Biochemist: Which surface does this nanobody cover on its target, the archaeal small ribosomal subunit protein uS9?

The target sequence is: MSQTLSDKIKIVVSSGKRKTSIARAVIKPGIGRVWINNVPVEFIQFELAKMKILEPLLLIGDLAKTVDIRVNVHGGGYMSQAEAVRIAIARGLVEFFNSDEVKSLFKEYDRHMLSGDPRQTEPKKWGRYSARRRWQKSYR

The starting binder is: EVQLVESGGGLVQAGGSLRLSCVASGITDWDDVNAWYRQPPGNERDWVATIADKRTFYADSVKGRFTVSRDNAKNTLYLQMNSLEPEDTATYYCWDTKYEIWGQGTLVTVSS

Co-folded model of the target and the binder:
Amino acid sequence: MSQTLSDKIKIVVSSGKRKTSIARAVIKPGIGRVWINNVPVEFIQFELAKMKILEPLLLIGDLAKTVDIRVNVHGGGYMSQAEAVRIAIARGLVEFFNSDEVKSLFKEYDRHMLSGDPRQTEPKKWGRYSARRRWQKSYR
Amino acid sequence: EVQLVESGGGLVQAGGSLRLSCVASGITDWDDVNAWYRQPPGNERDWVATIADKRTFYADSVKGRFTVSRDNAKNTLYLQMNSLEPEDTATYYCWDTKYEIWGQGTLVTVSS
């Protein structure tokens, strides 16, 4: 009783970086609204950048409808900003939902979606990816 | 006026079960995305489960023990909580995306 904090809604702050682009996302309970530099995401004109930004939201589907996301991004060009924003959103969603399922979904889709994760570049001792490419084309 | 009212909380021993209800009043059609959150004493309100249409999602800490469900005819959201542990002690809130509202909460206390 004496040490009880007032009601405290979960707010997650996360960041993403790509080249010189730096993004900061704020995620809270909401209804699926997303702003990038105060512009609703649906009004972004450059389709490749917009689709890159939307990837984590599309991957979690209906869960995205339960949060609102505001991102500020600066530096770099359109695509590096879109990448930084994607990372900030993806990391924020993993933290907000605290779900290994969400984290695995993002990693399986694109290993770079959670850049800056200490385990994102965990080295594989053998070149299985490289060997797979060679197996598929060269080493028949 | 649209209100969410949680009920079903109480004191239960570890290993026990409770079923929480959240009734939406003042409306006849409820949004198909709803969630349960919980706020342990002295901590922030944290996500527990979401139901959207026929799909359900759970935080890792409750997966396999809790089940969210909904009866649209009764405008009622449920949370079935099994195998309760002392760390599940919290005030449980329902969240509605259509009207952007919280319920007032129902207290669950799990004793060891």

Structural biologist: It covers a helical patch that includes target Leu63, Lys65, Thr66 and Phe97, plus strand and loop residues around Lys10 and Ile31. Numbering is sequential along each chain, not by an antibody scheme. The structures, and every verdict on whether binding improves, weakens or holds, are computed rather than measured.

Biochemist: Call the best design so far the template. The first trial is V33P in CDR1, where binder Val33 rests against target Lys65. What happens?

Structural biologist: It is expected to hurt badly. The variant cannot be placed reliably on the target, so there are no contacts to interpret. Proline restricts the backbone and may distort the loop.

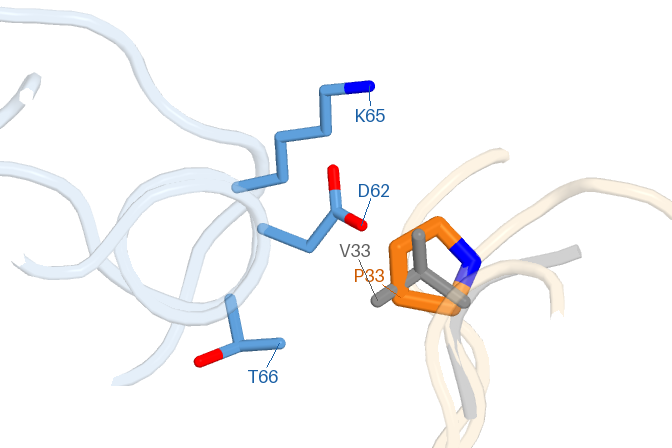
V33P laid onto the earlier design's pose, with the old side chain gray, the new one orange, and target Asp62, Lys65 and Thr66 blue. Here and below, any dashes link polar atoms that lie close in one sampled model; the text goes by what most predictions agree on, which may be fewer bonds.

Biochemist: What about D53E in CDR2? Binder Asp53 has no consistent contact with the target.

Structural biologist: That is expected to help, and it enters the template. Glu53 has no lasting partner either, although binder Glu44 now leans on target Lys10. The contacts at position 53 don't explain the gain.

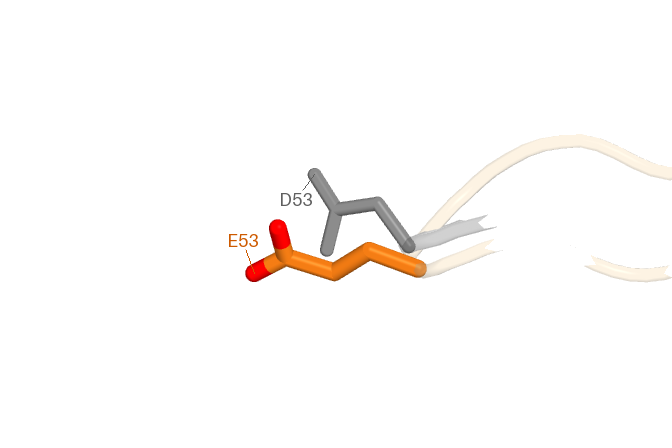
D53E, with no target residue close enough to be drawn.

Biochemist: Suppose V33P is made on this template, again replacing the valine against target Lys65.

Structural biologist: It is still expected to hurt greatly. Pro33 meets target Lys65 and Thr66, but binder Trp95 loses a hydrogen bond to the backbone of target Gly30, and binder Thr97 comes away from Thr66. Proline seems to unsettle the neighbouring CDR3.

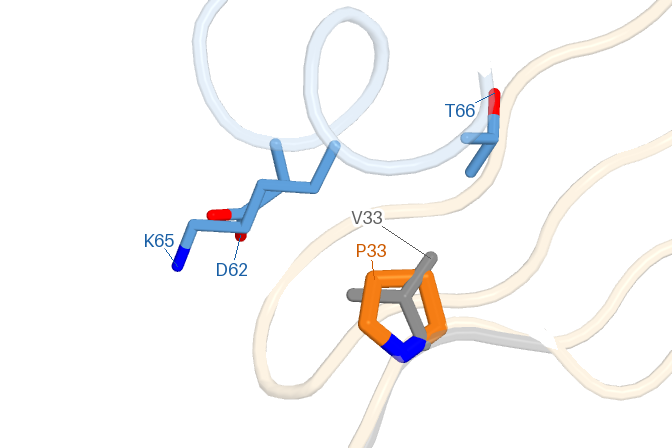
V33P beside target Asp62, Lys65 and Thr66.

Biochemist: The next trial is A52G/T97V. Binder Ala52 touches target Asp62, while Thr97 in CDR3 lies against target Ile31 and Thr66.

Structural biologist: The pair is expected to help, and both are carried forward. Gly52 only grazes Asp62, but binder Glu53 gains a backbone hydrogen bond to that aspartate. Val97 keeps threonine's partners. Glycine may let the loop settle closer, and a methyl in place of a hydroxyl may suit the nonpolar Ile31, but neither substitution can be credited alone.

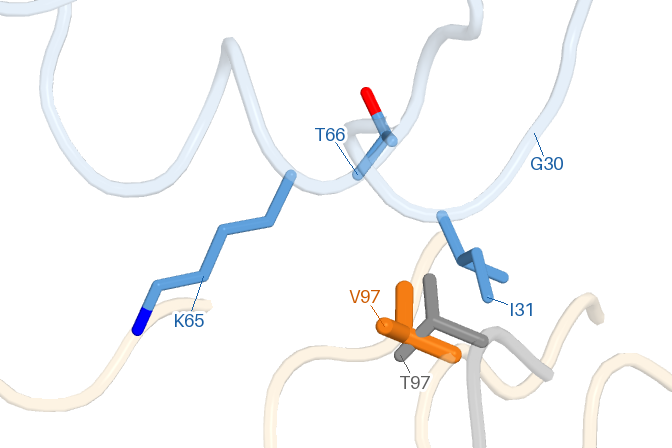
T97V with target Gly30, Ile31, Lys65 and Thr66.

Biochemist: How does F57R fare? Binder Phe57, in CDR2, sits on target Leu63.

Structural biologist: It is expected to hurt, so phenylalanine stays. Arg57 keeps the Leu63 contact, hydrogen-bonds to the backbone of target Ile60 and forms a salt bridge with target Glu101. Binder Val97 also reaches target Lys65. Perhaps these additions cannot repay the cost of losing an aromatic ring and drawing a charge out of water beside a hydrophobic patch.

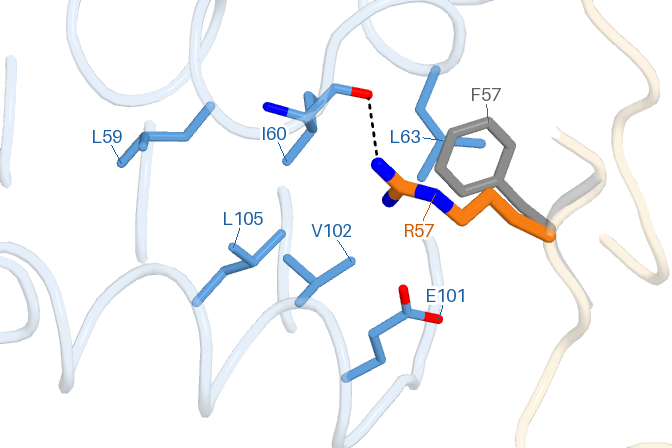
F57R among target Leu59, Ile60, Leu63, Glu101, Val102 and Leu105.

Biochemist: And V97Y, where the binder's valine touches target Ile31 and Thr66?

Structural biologist: This one is expected to hurt severely. No trustworthy arrangement of the complex emerges, so it is only a guess that the ring is too large for the space.

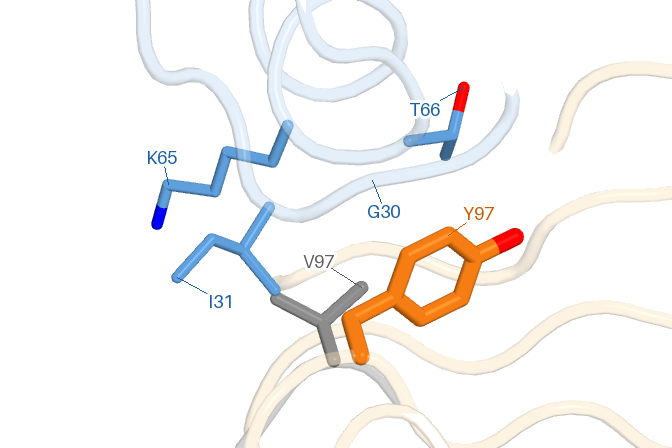
V97Y with target Gly30, Ile31, Lys65 and Thr66.

Biochemist: Binder Arg55 in CDR2 forms a salt bridge with target Glu101. What does R55Y do?

Structural biologist: The substitution is expected to hurt. Tyr55 finds no stable partner, and binder Asp46 stops packing against target Lys10. A neutral ring cannot replace the attraction between opposite charges, which is the likely cost.

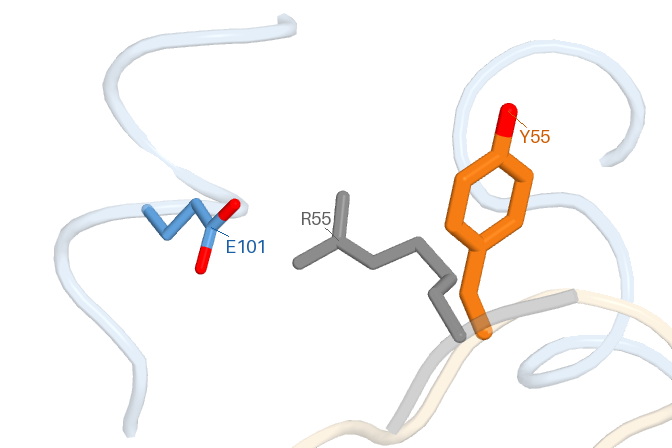
R55Y near target Glu101.

Biochemist: In the current template, binder Val33 lies against target Asp62 and Lys65. What about V33S?

Structural biologist: Serine is expected to hurt, though less than proline. It merely brushes target Asp62, Lys65 and Thr66. Valine's branched hydrocarbon probably fits against the carbon portions of these polar side chains in a way that a small hydroxyl-bearing residue cannot.

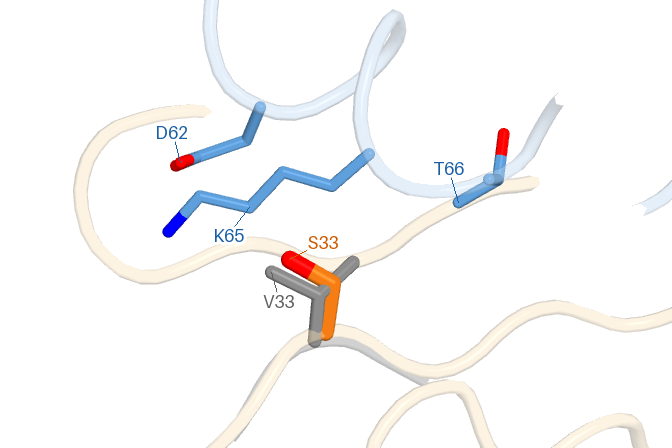
V33S beside target Asp62, Lys65 and Thr66.

Biochemist: Then R55F/F57P, changing both the binder arginine paired with target Glu101 and the phenylalanine on target Leu63?

Structural biologist: Together they are expected to hurt a great deal, and the binder's placement becomes too uncertain to read. Losing the charge, losing the ring at 57 and constraining the backbone with proline could all contribute. This trial cannot separate them.

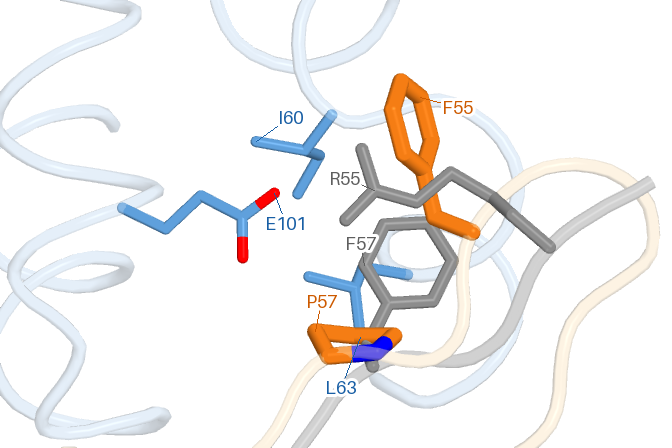
R55F/F57P with target Ile60, Leu63 and Glu101.

Biochemist: What happens with F57W, replacing that same ring on target Leu63?

Structural biologist: It is expected to help, and Trp57 joins the template. It retains Leu63 and extends to target Ile60, Glu101, Val102 and Leu105. The larger indole appears to span a mostly hydrophobic patch between helices that phenylalanine only partly covers, without bringing in a charge as arginine does.

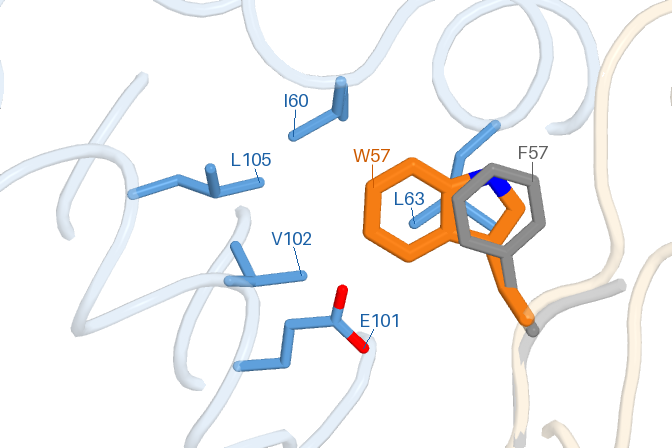
F57W among target Ile60, Leu63, Glu101, Val102 and Leu105.

Biochemist: Consider G52A/V97S. Binder Gly52 hardly reaches target Asp62, and Val97 now contacts target Ile31, Lys65 and Thr66.

Structural biologist: That combination is expected to hurt. Ala52 regains its contact with Asp62, but binder Glu53 loses its backbone hydrogen bond there, and Ser97 only skims Ile31 and Lys65. Binder Gln39 gains a hydrogen bond to the backbone of target Ser6, apparently without making up the difference. Either the altered CDR2 or the thinner packing at 97 could be responsible.

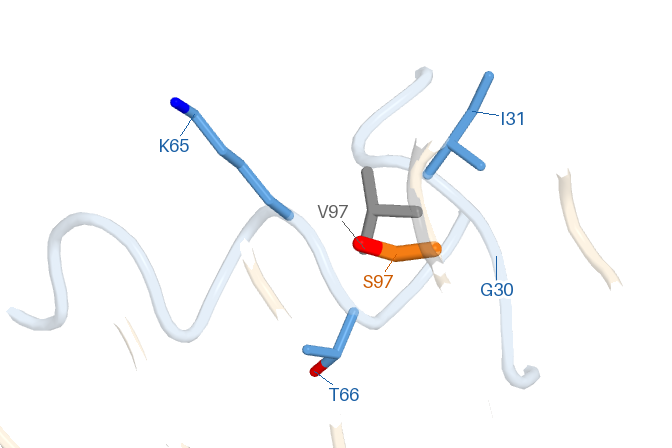
V97S with target Gly30, Ile31, Lys65 and Thr66.

Biochemist: How does V97Y fare with Trp57 present, given valine's contacts with target Ile31, Lys65 and Thr66?

Structural biologist: Once more it is expected to hurt badly. Tyr97 rests on Ile31 and Lys65 but loses Thr66. This suggests a site that accommodates a compact side chain better than a long aromatic one.

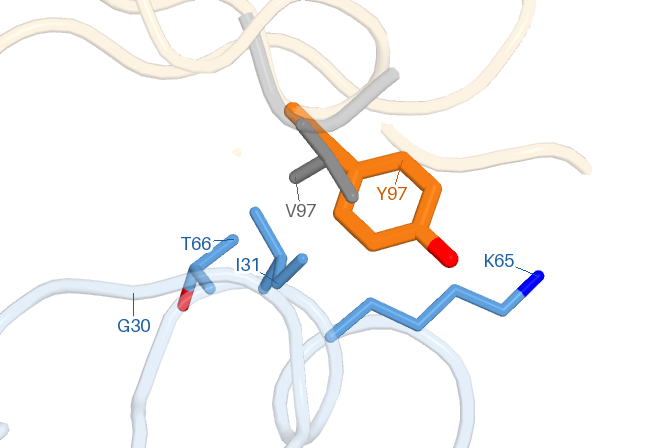
V97Y beside target Gly30, Ile31, Lys65 and Thr66.

Biochemist: What of K54Y/W57V? Binder Lys54 in CDR2 just brushes target Asp62, and Trp57 covers the patch around target Leu63.

Structural biologist: The pair is expected to hurt substantially. Tyr54 stays as marginal as the lysine, while Val57 holds only Leu63. The lost tryptophan coverage is a plausible cause, although an effect from position 54 cannot be excluded.

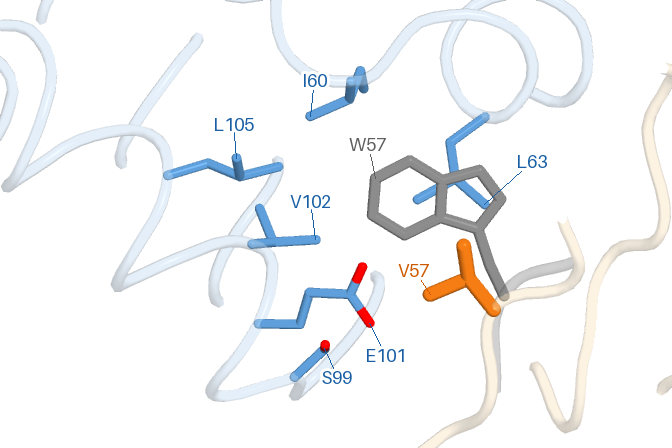
W57V with target Ile60, Leu63, Ser99, Glu101, Val102 and Leu105.

Biochemist: And R55K, at the binder's salt bridge to target Glu101?

Structural biologist: It is expected to make little difference, so the template keeps arginine. Lys55 forms the same bridge. Set beside the tyrosine trial, this suggests that the positive charge matters more than the group carrying it.

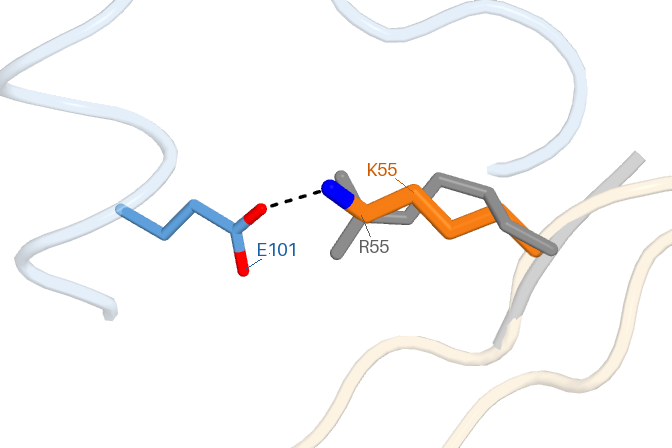
R55K near target Glu101.

Biochemist: V97I changes the binder valine that lies on target Ile31, Lys65 and Thr66. What follows?

Structural biologist: Predicted binding is about the same, and valine stays. Ile97 touches the same residues. Both side chains are branched and nonpolar, and the extra carbon seems to be tolerated without adding much.

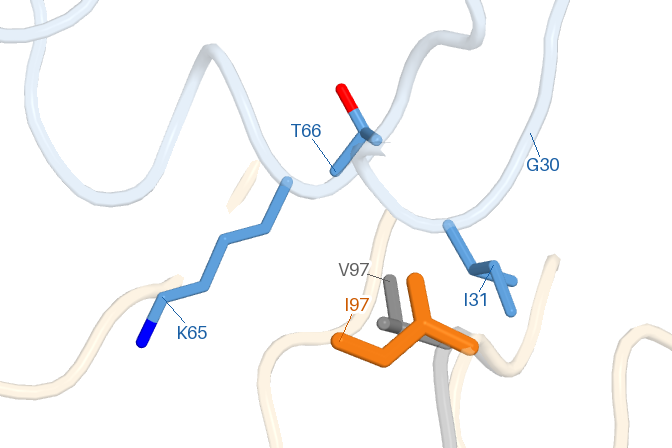
V97I with target Gly30, Ile31, Lys65 and Thr66.

Biochemist: What about Y58D? Binder Tyr58, in CDR2, makes only glancing contact with target Ser99.

Structural biologist: It is expected neither to help nor to hurt appreciably, so tyrosine remains. Asp58 is just as loosely associated with Ser99. The position is probably too peripheral for even this change in size and charge to count.

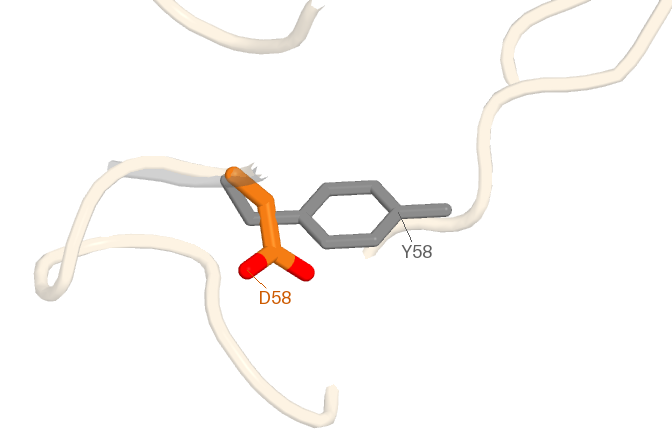
Y58D, with no target residue close enough to be drawn.

Biochemist: Which design comes out best overall?

Structural biologist: The one carrying A52G/D53E/F57W/T97V. Together these substitutions are expected to help greatly relative to the start, and the interface is predicted with confidence.

Its sequence is: EVQLVESGGGLVQAGGSLRLSCVASGITDWDDVNAWYRQPPGNERDWVATIGEKRTWYADSVKGRFTVSRDNAKNTLYLQMNSLEPEDTATYYCWDVKYEIWGQGTLVTVSS

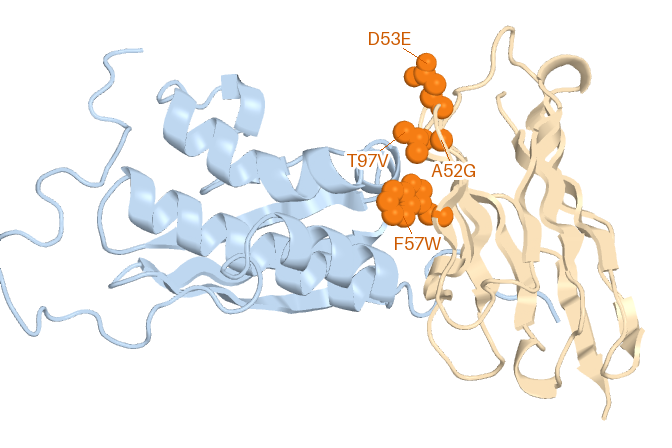
The whole final complex, with the target pale blue, the binder pale orange and the side chains that differ from the start as orange spheres.

Biochemist: So what does this target want from a binder?

Structural biologist: In the predicted complex, the binder's framework supplies a broad base. Tyr37 lies on target Pro29 and Phe96, Trp47 on target Leu63 and Phe97, and Trp102 on target Leu5, Ile9 and Pro29. The backbone of binder Arg45 pairs with that of target Lys8 and Lys10. Binder Asp46, Lys63 and, in CDR3, Glu100 form salt bridges with target Lys10, Glu101 and Arg33, respectively. No trial varies these positions, so their importance is inferred from contacts alone.

Among the binder positions that are varied, the predictions favor tryptophan at 57 for the hydrophobic patch around target Leu63, and arginine or lysine at 55 facing target Glu101. They favor valine or isoleucine at 97 against target Ile31 and Thr66, and valine at 33 against target Asp62 and Lys65. Gly52 is favored in company with Val97, and Glu53 for reasons that remain unclear, while position 58 accepts either tyrosine or aspartate.

They disfavor proline or serine at 33, tyrosine at 97, loss of the positive charge at 55, and arginine at 57, even though it adds polar contacts. Serine at 97 and proline or valine at 57 also look unpromising, though each appears only alongside another substitution.